A binder for this site on bacterial small ribosomal subunit protein uS9 had to cover an exposed sheet on which nonpolar side chains lay among charged groups and polar loops. The chemical problem was to shield the nonpolar surface from water without leaving the neighboring polar groups short of partners.

The target sequence was: MAEHKSPSGQVQYVGTGRRKCAVARVFLRPGEGKITINGRTPEDYFPTSAHRLRITQPLQVTDATEKFDLVVLTNGGGLNGQADAIRMGLARALQDFDLELRQILKKEGFLRRDPRKHERKKYGRPGARKRFQYSKR

The starting design, a 65-residue minibinder that faced the site with two helices, was: GEEEKAEIDDYVYLLSVAAREFLELVKRLFPDDPELIEAVEEGMTEFMEAVGKIMDKMFEELDAQ

Predicted structure:
Amino acid sequence: MAEHKSPSGQVQYVGTGRRKCAVARVFLRPGEGKITINGRTPEDYFPTSAHRLRITQPLQVTDATEKFDLVVLTNGGGLNGQADAIRMGLARALQDFDLELRQILKKEGFLRRDPRKHERKKYGRPGARKRFQYSKR
Amino acid sequence: GEEEKAEIDDYVYLLSVAAREFLELVKRLFPDDPELIEAVEEGMTEFMEAVGKIMDKMFEELDAQ
Repeated sequence: MAEHKSPSGQVQYVGTGRRKCAVARVFLRPGEGKITINGRTPEDYFPTSAHRLRITQPLQVTDATEKFDLVVLTNGGGLNGQADAIRMGLARALQDFDLELRQILKKEGFLRRDPRKHERKKYGRPGARKRFQYSKR
Repeated sequence: GEEEKAEIDDYVYLLSVAAREFLELVKRLFPDDPELIEAVEEGMTEFMEAVGKIMDKMFEELDAQ
């Protein structure tokens, strides 16, 4: 397959993630580990270390820490939902970079859709009454 | 189509990096002015959030073509 390349000549991989009302667009380029979230550092944007660790989990499990620069645009929801959205978007971008990473990213559950905010399928919702079986356990 | 989306992604990436570099510059030049730094951080966050929403709308319009 042809390599994913931006018009500026930079190799870039983009992934989108969603959690509840939160949306994140994650841009992945080869680099030295710089992370930018809405124009800020992770320490400035996410005061809680738990959120900062969560957003980098896909890099940790693929042994890719400090091999990429990340740019994230996120909006909607709260910080917890945004962290989940970023994690999913990053996992999707990593799978685009190297399809062999999909296996571990899927195993860890980072590619799953938000179970509460249903991402629209190509033809819309299958029905009006969706069972919440996991919520009844 | 896909070429326009890739161009938008590229410029948004560059914009995001420039925004971060500008904030780092402000922190370096005015380290003893936390009110200025916080104001720039808040403004930058609001701006980048708006950029993200605009991108979503632009992609929706491109998909409709």

All structures here were computed, and each effect on binding was judged from a structure prediction model's assessment of the interface, with nothing measured. Each mutant was made from, and compared with, the best design so far, called the working design. Substitutions always refer to the binder.

## Mutant 1: E49Q

E49Q, in helix 2, was favored by the calculation. The glutamate had only grazed target N38, T74 and N75, whereas glutamine hydrogen-bonded to the T74 backbone and rested against N75. An amide can donate a hydrogen bond where a carboxylate cannot, which probably suited this stretch of backbone. Q49 was carried forward.

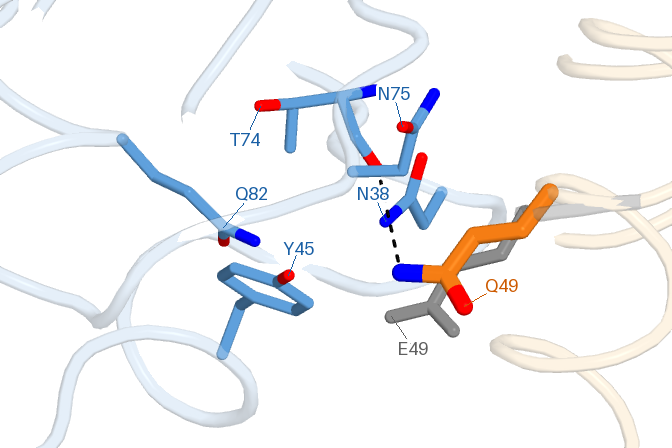
E49Q is shown near target N38, T74 and N75, with the old side chain gray, the new one orange and target residues blue. Here and below, any dashes link polar atoms that lie close in one sampled model; the description keeps to bonds found in a majority of the models.

## Mutant 2: V12E

The calculation strongly disfavored V12E, in helix 1. Valine had sat against target F27 and L73, on the nonpolar part of the sheet, and the mutant could not be placed on the target reliably. The likely cause was the cost of stripping water from a carboxylate in such greasy surroundings. V12 was kept.

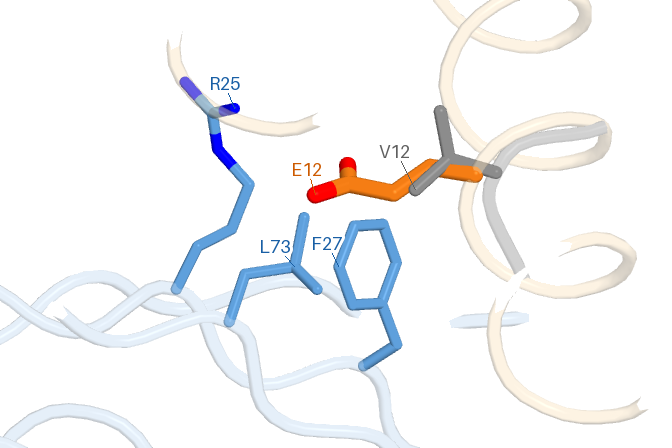
V12E is laid onto the working design's pose beside target R25, F27 and L73.

## Mutant 3: D10K

D10K, a charge reversal in helix 1, was heavily disfavored. Aspartate had formed a salt bridge with target R29 and hydrogen-bonded to S8, including its backbone. Lysine found no lasting partner. Elsewhere, binder L14 lost contact with target P7, while binder F59 settled against target R25. Replacing the partner of R29 with another positive charge plausibly did most of the harm, and D10 stayed.

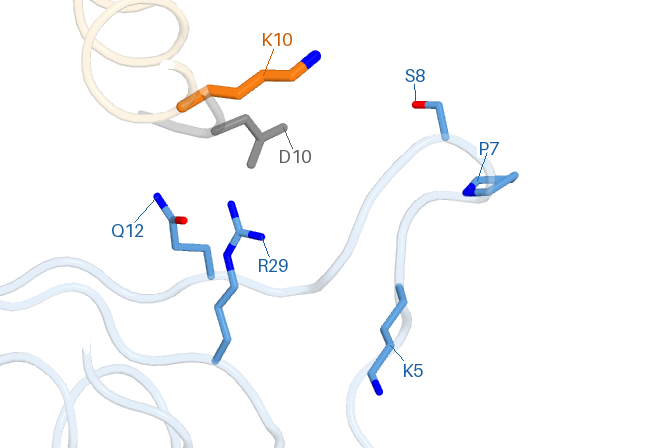
D10K is shown with target P7, S8 and R29.

## Mutant 4: Y13D

Y13D, also in helix 1, was disfavored by a wide margin. The tyrosine had lain across target F27, R29 and V71, and with aspartate the model found no dependable arrangement of the complex. A short, charged side chain presumably could not replace the broad cover that the ring gave the sheet. The working design retained Y13.

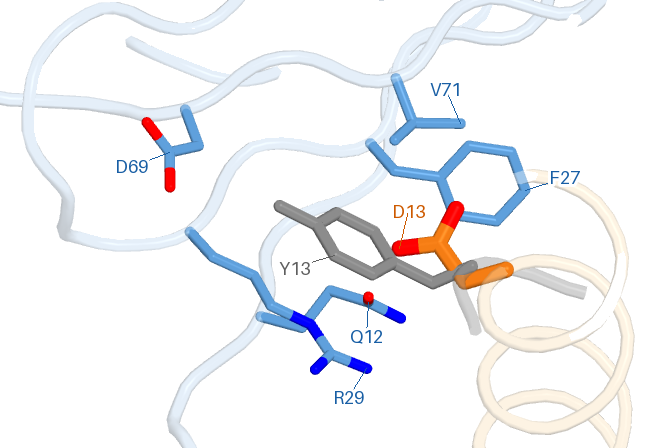
Y13D is superimposed on the working design's pose near target F27, R29 and V71.

## Mutant 5: R20Y

The calculation also strongly disfavored R20Y, farther along helix 1. Arginine had hydrogen-bonded to target T36 and the backbone of I35 while leaning on T36 and T41. The mutant's placement was too uncertain to assign contacts. A rigid phenol probably could not reproduce the flexible reach and hydrogen-bond donors that arginine offered this strand, so R20 remained.

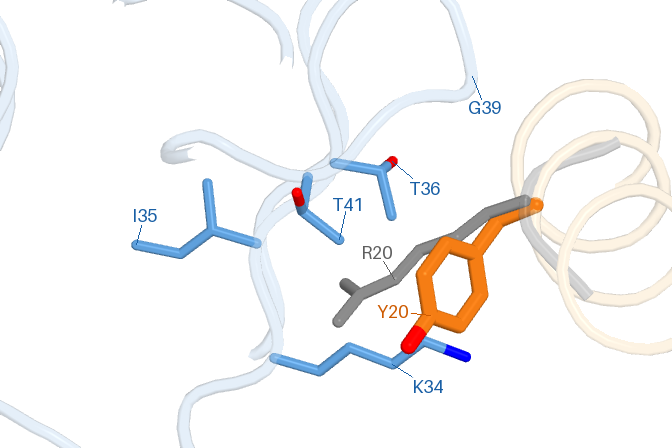
R20Y is shown beside target I35, T36 and T41.

## Mutant 6: E3K

E3K, near the start of helix 1, was neither favored nor disfavored. Glutamate had merely brushed target K5, and lysine made no persistent contact. Unlike position 10, this position seemed too peripheral for its charge to matter. The substitution was not adopted.

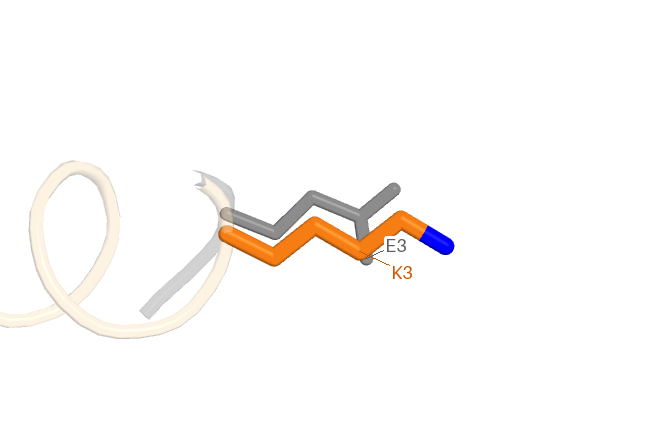
E3K is shown with no target residue close enough to be drawn.

## Mutant 7: L23V

L23V, in helix 1, left the calculation essentially unchanged. Leucine had made glancing contact with target G39, R40 and D44, of which the shorter valine reached only G39. Binder E24 also came near the like charge of target D44. The leucine's light contacts apparently contributed little at this stage, but with nothing gained, L23 stayed.

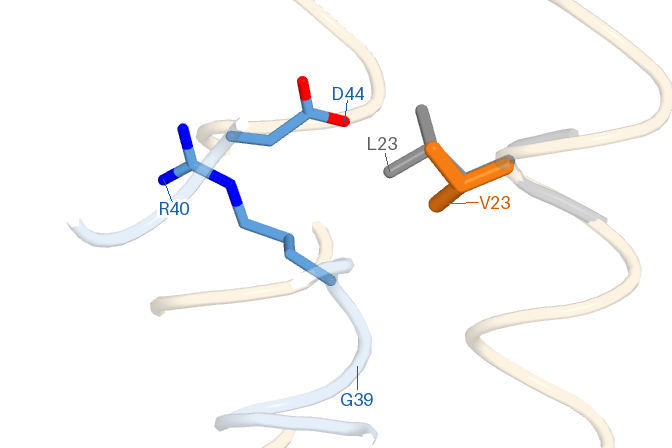
L23V is shown near target G39, R40 and D44.

## Mutant 8: A19H

A19H, in helix 1, was disfavored by the calculation. Alanine and histidine both only skimmed target G39, so the contacts did not explain the result. A larger, more polar ring may have been awkward to accommodate beside the loop. A19 was kept.

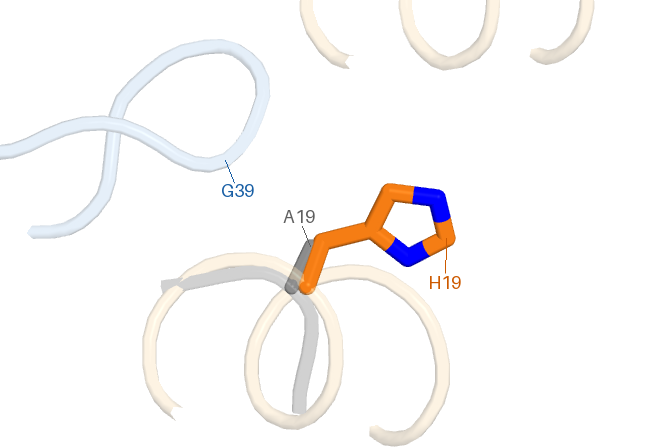
A19H is shown next to target G39.

## Mutant 9: M55Y

In helix 2, M55Y was strongly disfavored. Tyrosine lay against target R25 and F27 just as methionine had, leaving no lost partner to account for so large an effect. One possibility was that flexible methionine molded itself to these side chains in a way that a stiff ring could not. The working design kept M55.

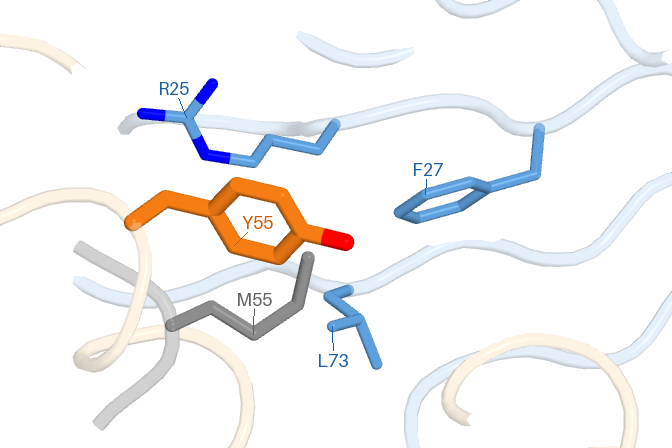
M55Y is shown with target R25, F27 and L73.

## Mutant 10: M48Y

The calculation heavily disfavored M48Y, two turns earlier in the same helix. Methionine had fitted against target N38 and L73, and tyrosine kept those partners and added G39. However, binder K27 lost its salt bridge to target D44, and binder Q49 lost its hold on target T74 and N75, although binder R20 gained contact with target K34. The bulkier ring seemed to have shifted the binder at the expense of polar pairings elsewhere. M48 stayed.

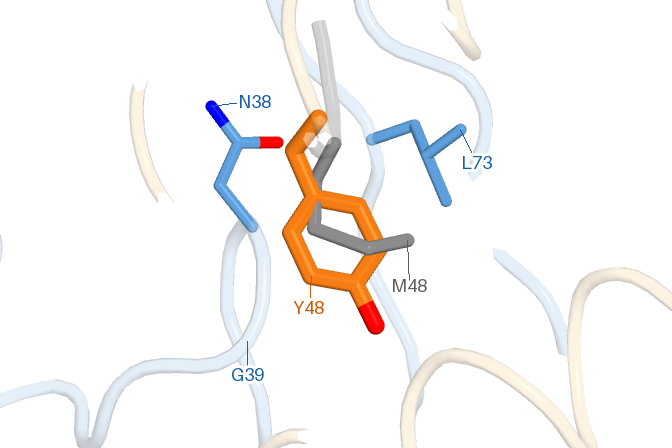
M48Y is shown beside target N38, G39 and L73.

## Mutant 11: F59Q

F59Q, toward the end of helix 2, was disfavored. Phenylalanine had touched target R25 only lightly in the working design, and glutamine held no steady contact. Binder L14 also parted from target P7. The ring may have given useful cover at the rim, though so faint a contact was only a partial explanation. F59 was retained.

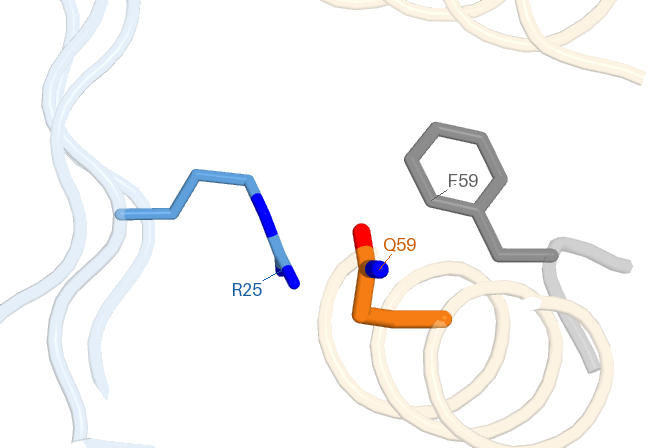
F59Q is shown near target R25.

## Mutant 12: M44N

The calculation favored M44N, in helix 2. Methionine had rested on target G39, and asparagine preserved that contact while adding a hydrogen bond to the G39 backbone. Glycine leaves its backbone accessible, so a small amide was probably a better match than a nonpolar chain. Binder L14 again lost contact with target P7, suggesting that this contact was dispensable. N44 joined Q49 in the working design.

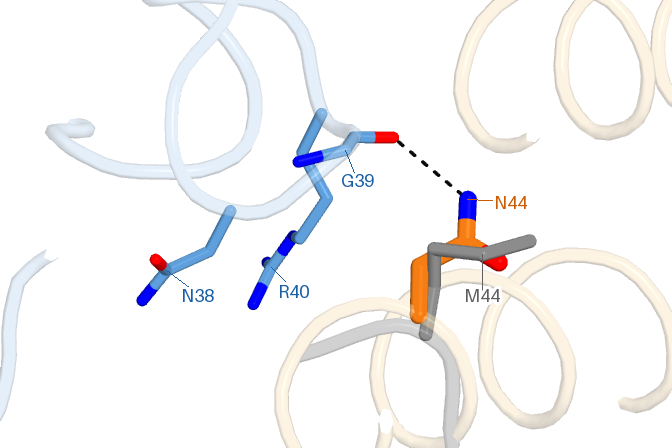
M44N is shown with target N38, G39 and R40.

## Mutant 13: S16G

S16G, in the middle of helix 1, was favored by the calculation. Serine had pressed against target V71, whereas glycine lay lightly near T36, G39 and V71. Target Q12 now formed a backbone hydrogen bond with binder D9 and made contact with binder Y13. Glycine usually costs a helix some stability, but removing the side chain may have let this one settle better on the sheet. G16 was carried forward.

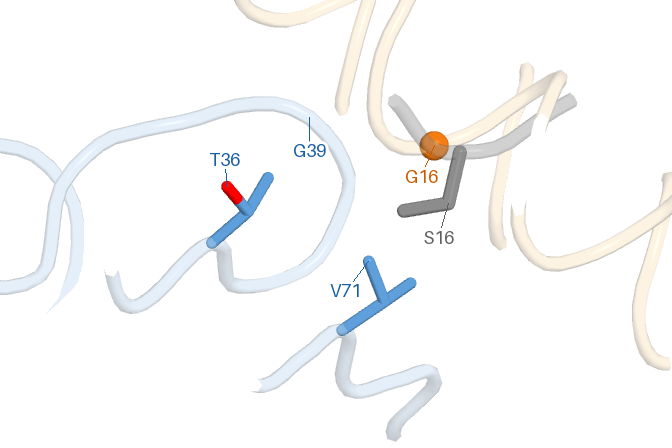
S16G is shown beside target T36, G39 and V71.

## Mutant 14: E41S

The calculation was indifferent to E41S, in helix 2. Glutamate had lain against target R40 and D44, close to the latter's negative charge. Serine kept the R40 contact and hydrogen-bonded to D44, but the backbone hydrogen bond between binder G52 and target R25 disappeared. The local relief and the distant loss may have canceled. E41 remained.

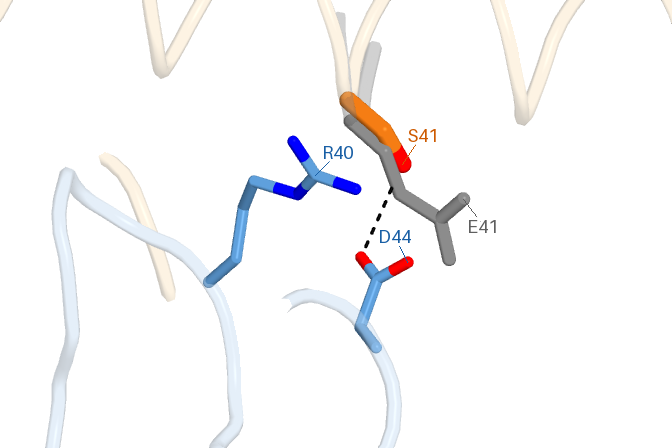
E41S is shown near target R40 and D44.

## Mutant 15: V17E

V17E, in helix 1, came out about even with the working design. Either side chain only grazed target V71, and binder E7 gained a contact with target P7. In contrast to position 12, this position probably left a carboxylate room to stay in water. The substitution was not carried forward.

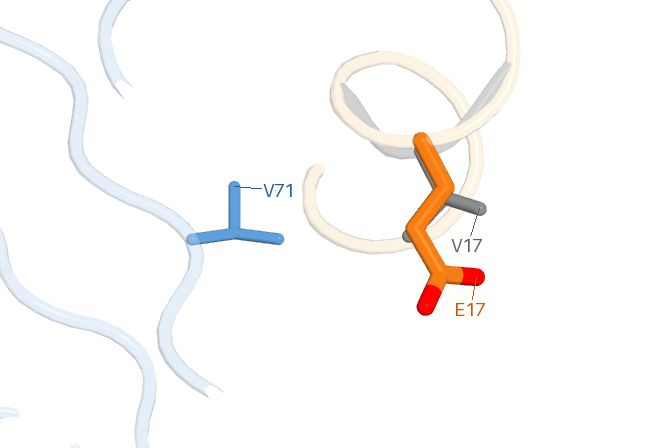
V17E is shown next to target V71.

## Mutant 16: Q49N

Q49N, which shortened the amide in helix 2, was disfavored by the calculation. Asparagine still met target N75 but lost the hydrogen bond to the T74 backbone, and binder G52 lost its backbone hydrogen bond with target R25. Taken with E49Q, this suggested that the position needed both an amide and enough reach, since glutamate had only the length and asparagine only the chemistry. Q49 stayed.

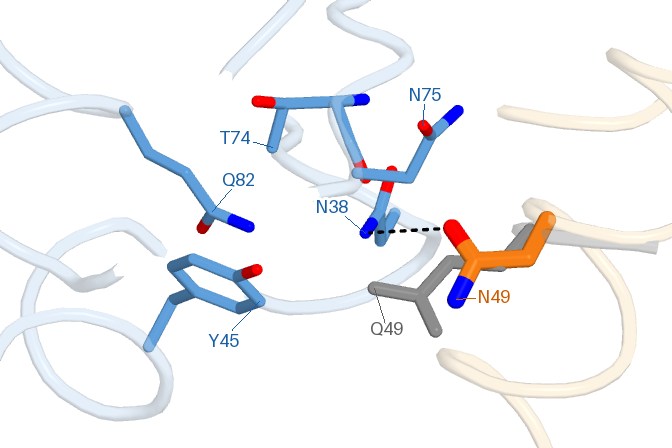
Q49N is shown with target N38, T74 and N75.

## Mutant 17: M48I

The calculation disfavored M48I, in helix 2. Isoleucine touched target N38 and L73 as methionine had, so the contacts offered no clear cause. With tyrosine also disfavored here, a slender, unbranched side chain appeared to fit best. M48 was kept.

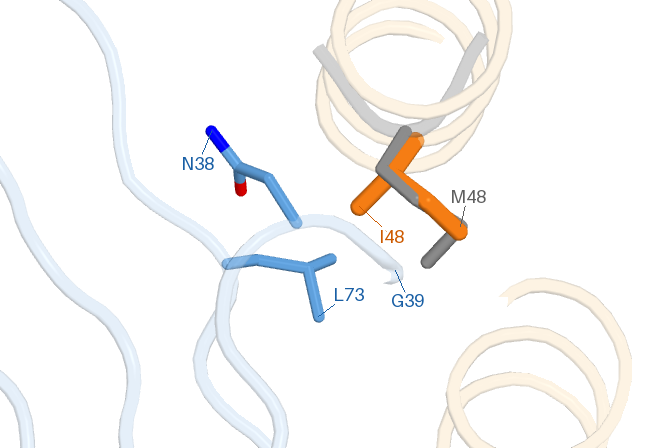
M48I is shown beside target N38, G39 and L73.

## The resulting design and the site's preferences

The best design overall was E49Q/M44N/S16G. The calculation favored it strongly over the start, and its interface was predicted with confidence.

Its sequence was: GEEEKAEIDDYVYLLGVAAREFLELVKRLFPDDPELIEAVEEGNTEFMQAVGKIMDKMFEELDAQ

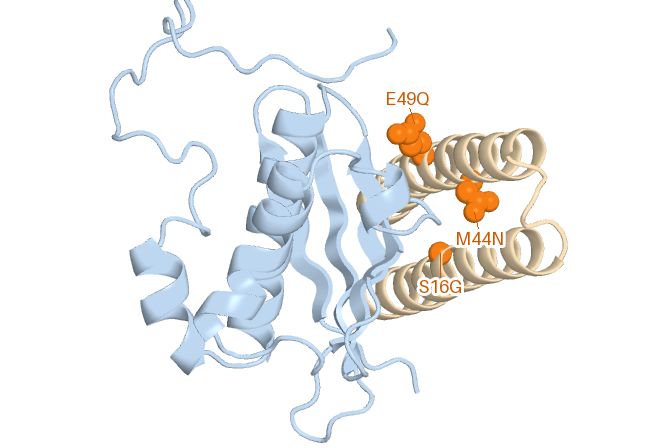
The whole final complex is shown with the target pale blue, the binder pale orange and the side chains that differ from the start as orange spheres.

The predictions favored a nonpolar center, with binder V12, Y13, M48 and M55 covering target F27, V71 and L73. That meant a compact hydrophobic residue at 12, an aromatic ring at 13 and flexible methionines at 48 and 55. Small residues were preferred at binder positions 16 and 19, and phenylalanine over glutamine at 59.

Around that center, the predictions favored polar groups matched in charge and reach: an acid at binder position 10 for target R29, arginine at 20 for target I35 and T36, asparagine at 44 for the target G39 backbone, and glutamine at 49 for the target T74 backbone. The final model also paired binder K27 with target D44 and binder D56 with target R25, although neither binder residue was varied. Binder positions 3, 17, 23 and 41 tolerated the substitutions tried. The changes to avoid, according to the predictions, were acids at binder positions 12 and 13, a positive charge at 10, rings at 19, 20, 48 or 55, branching at 48 and a shorter amide at 49.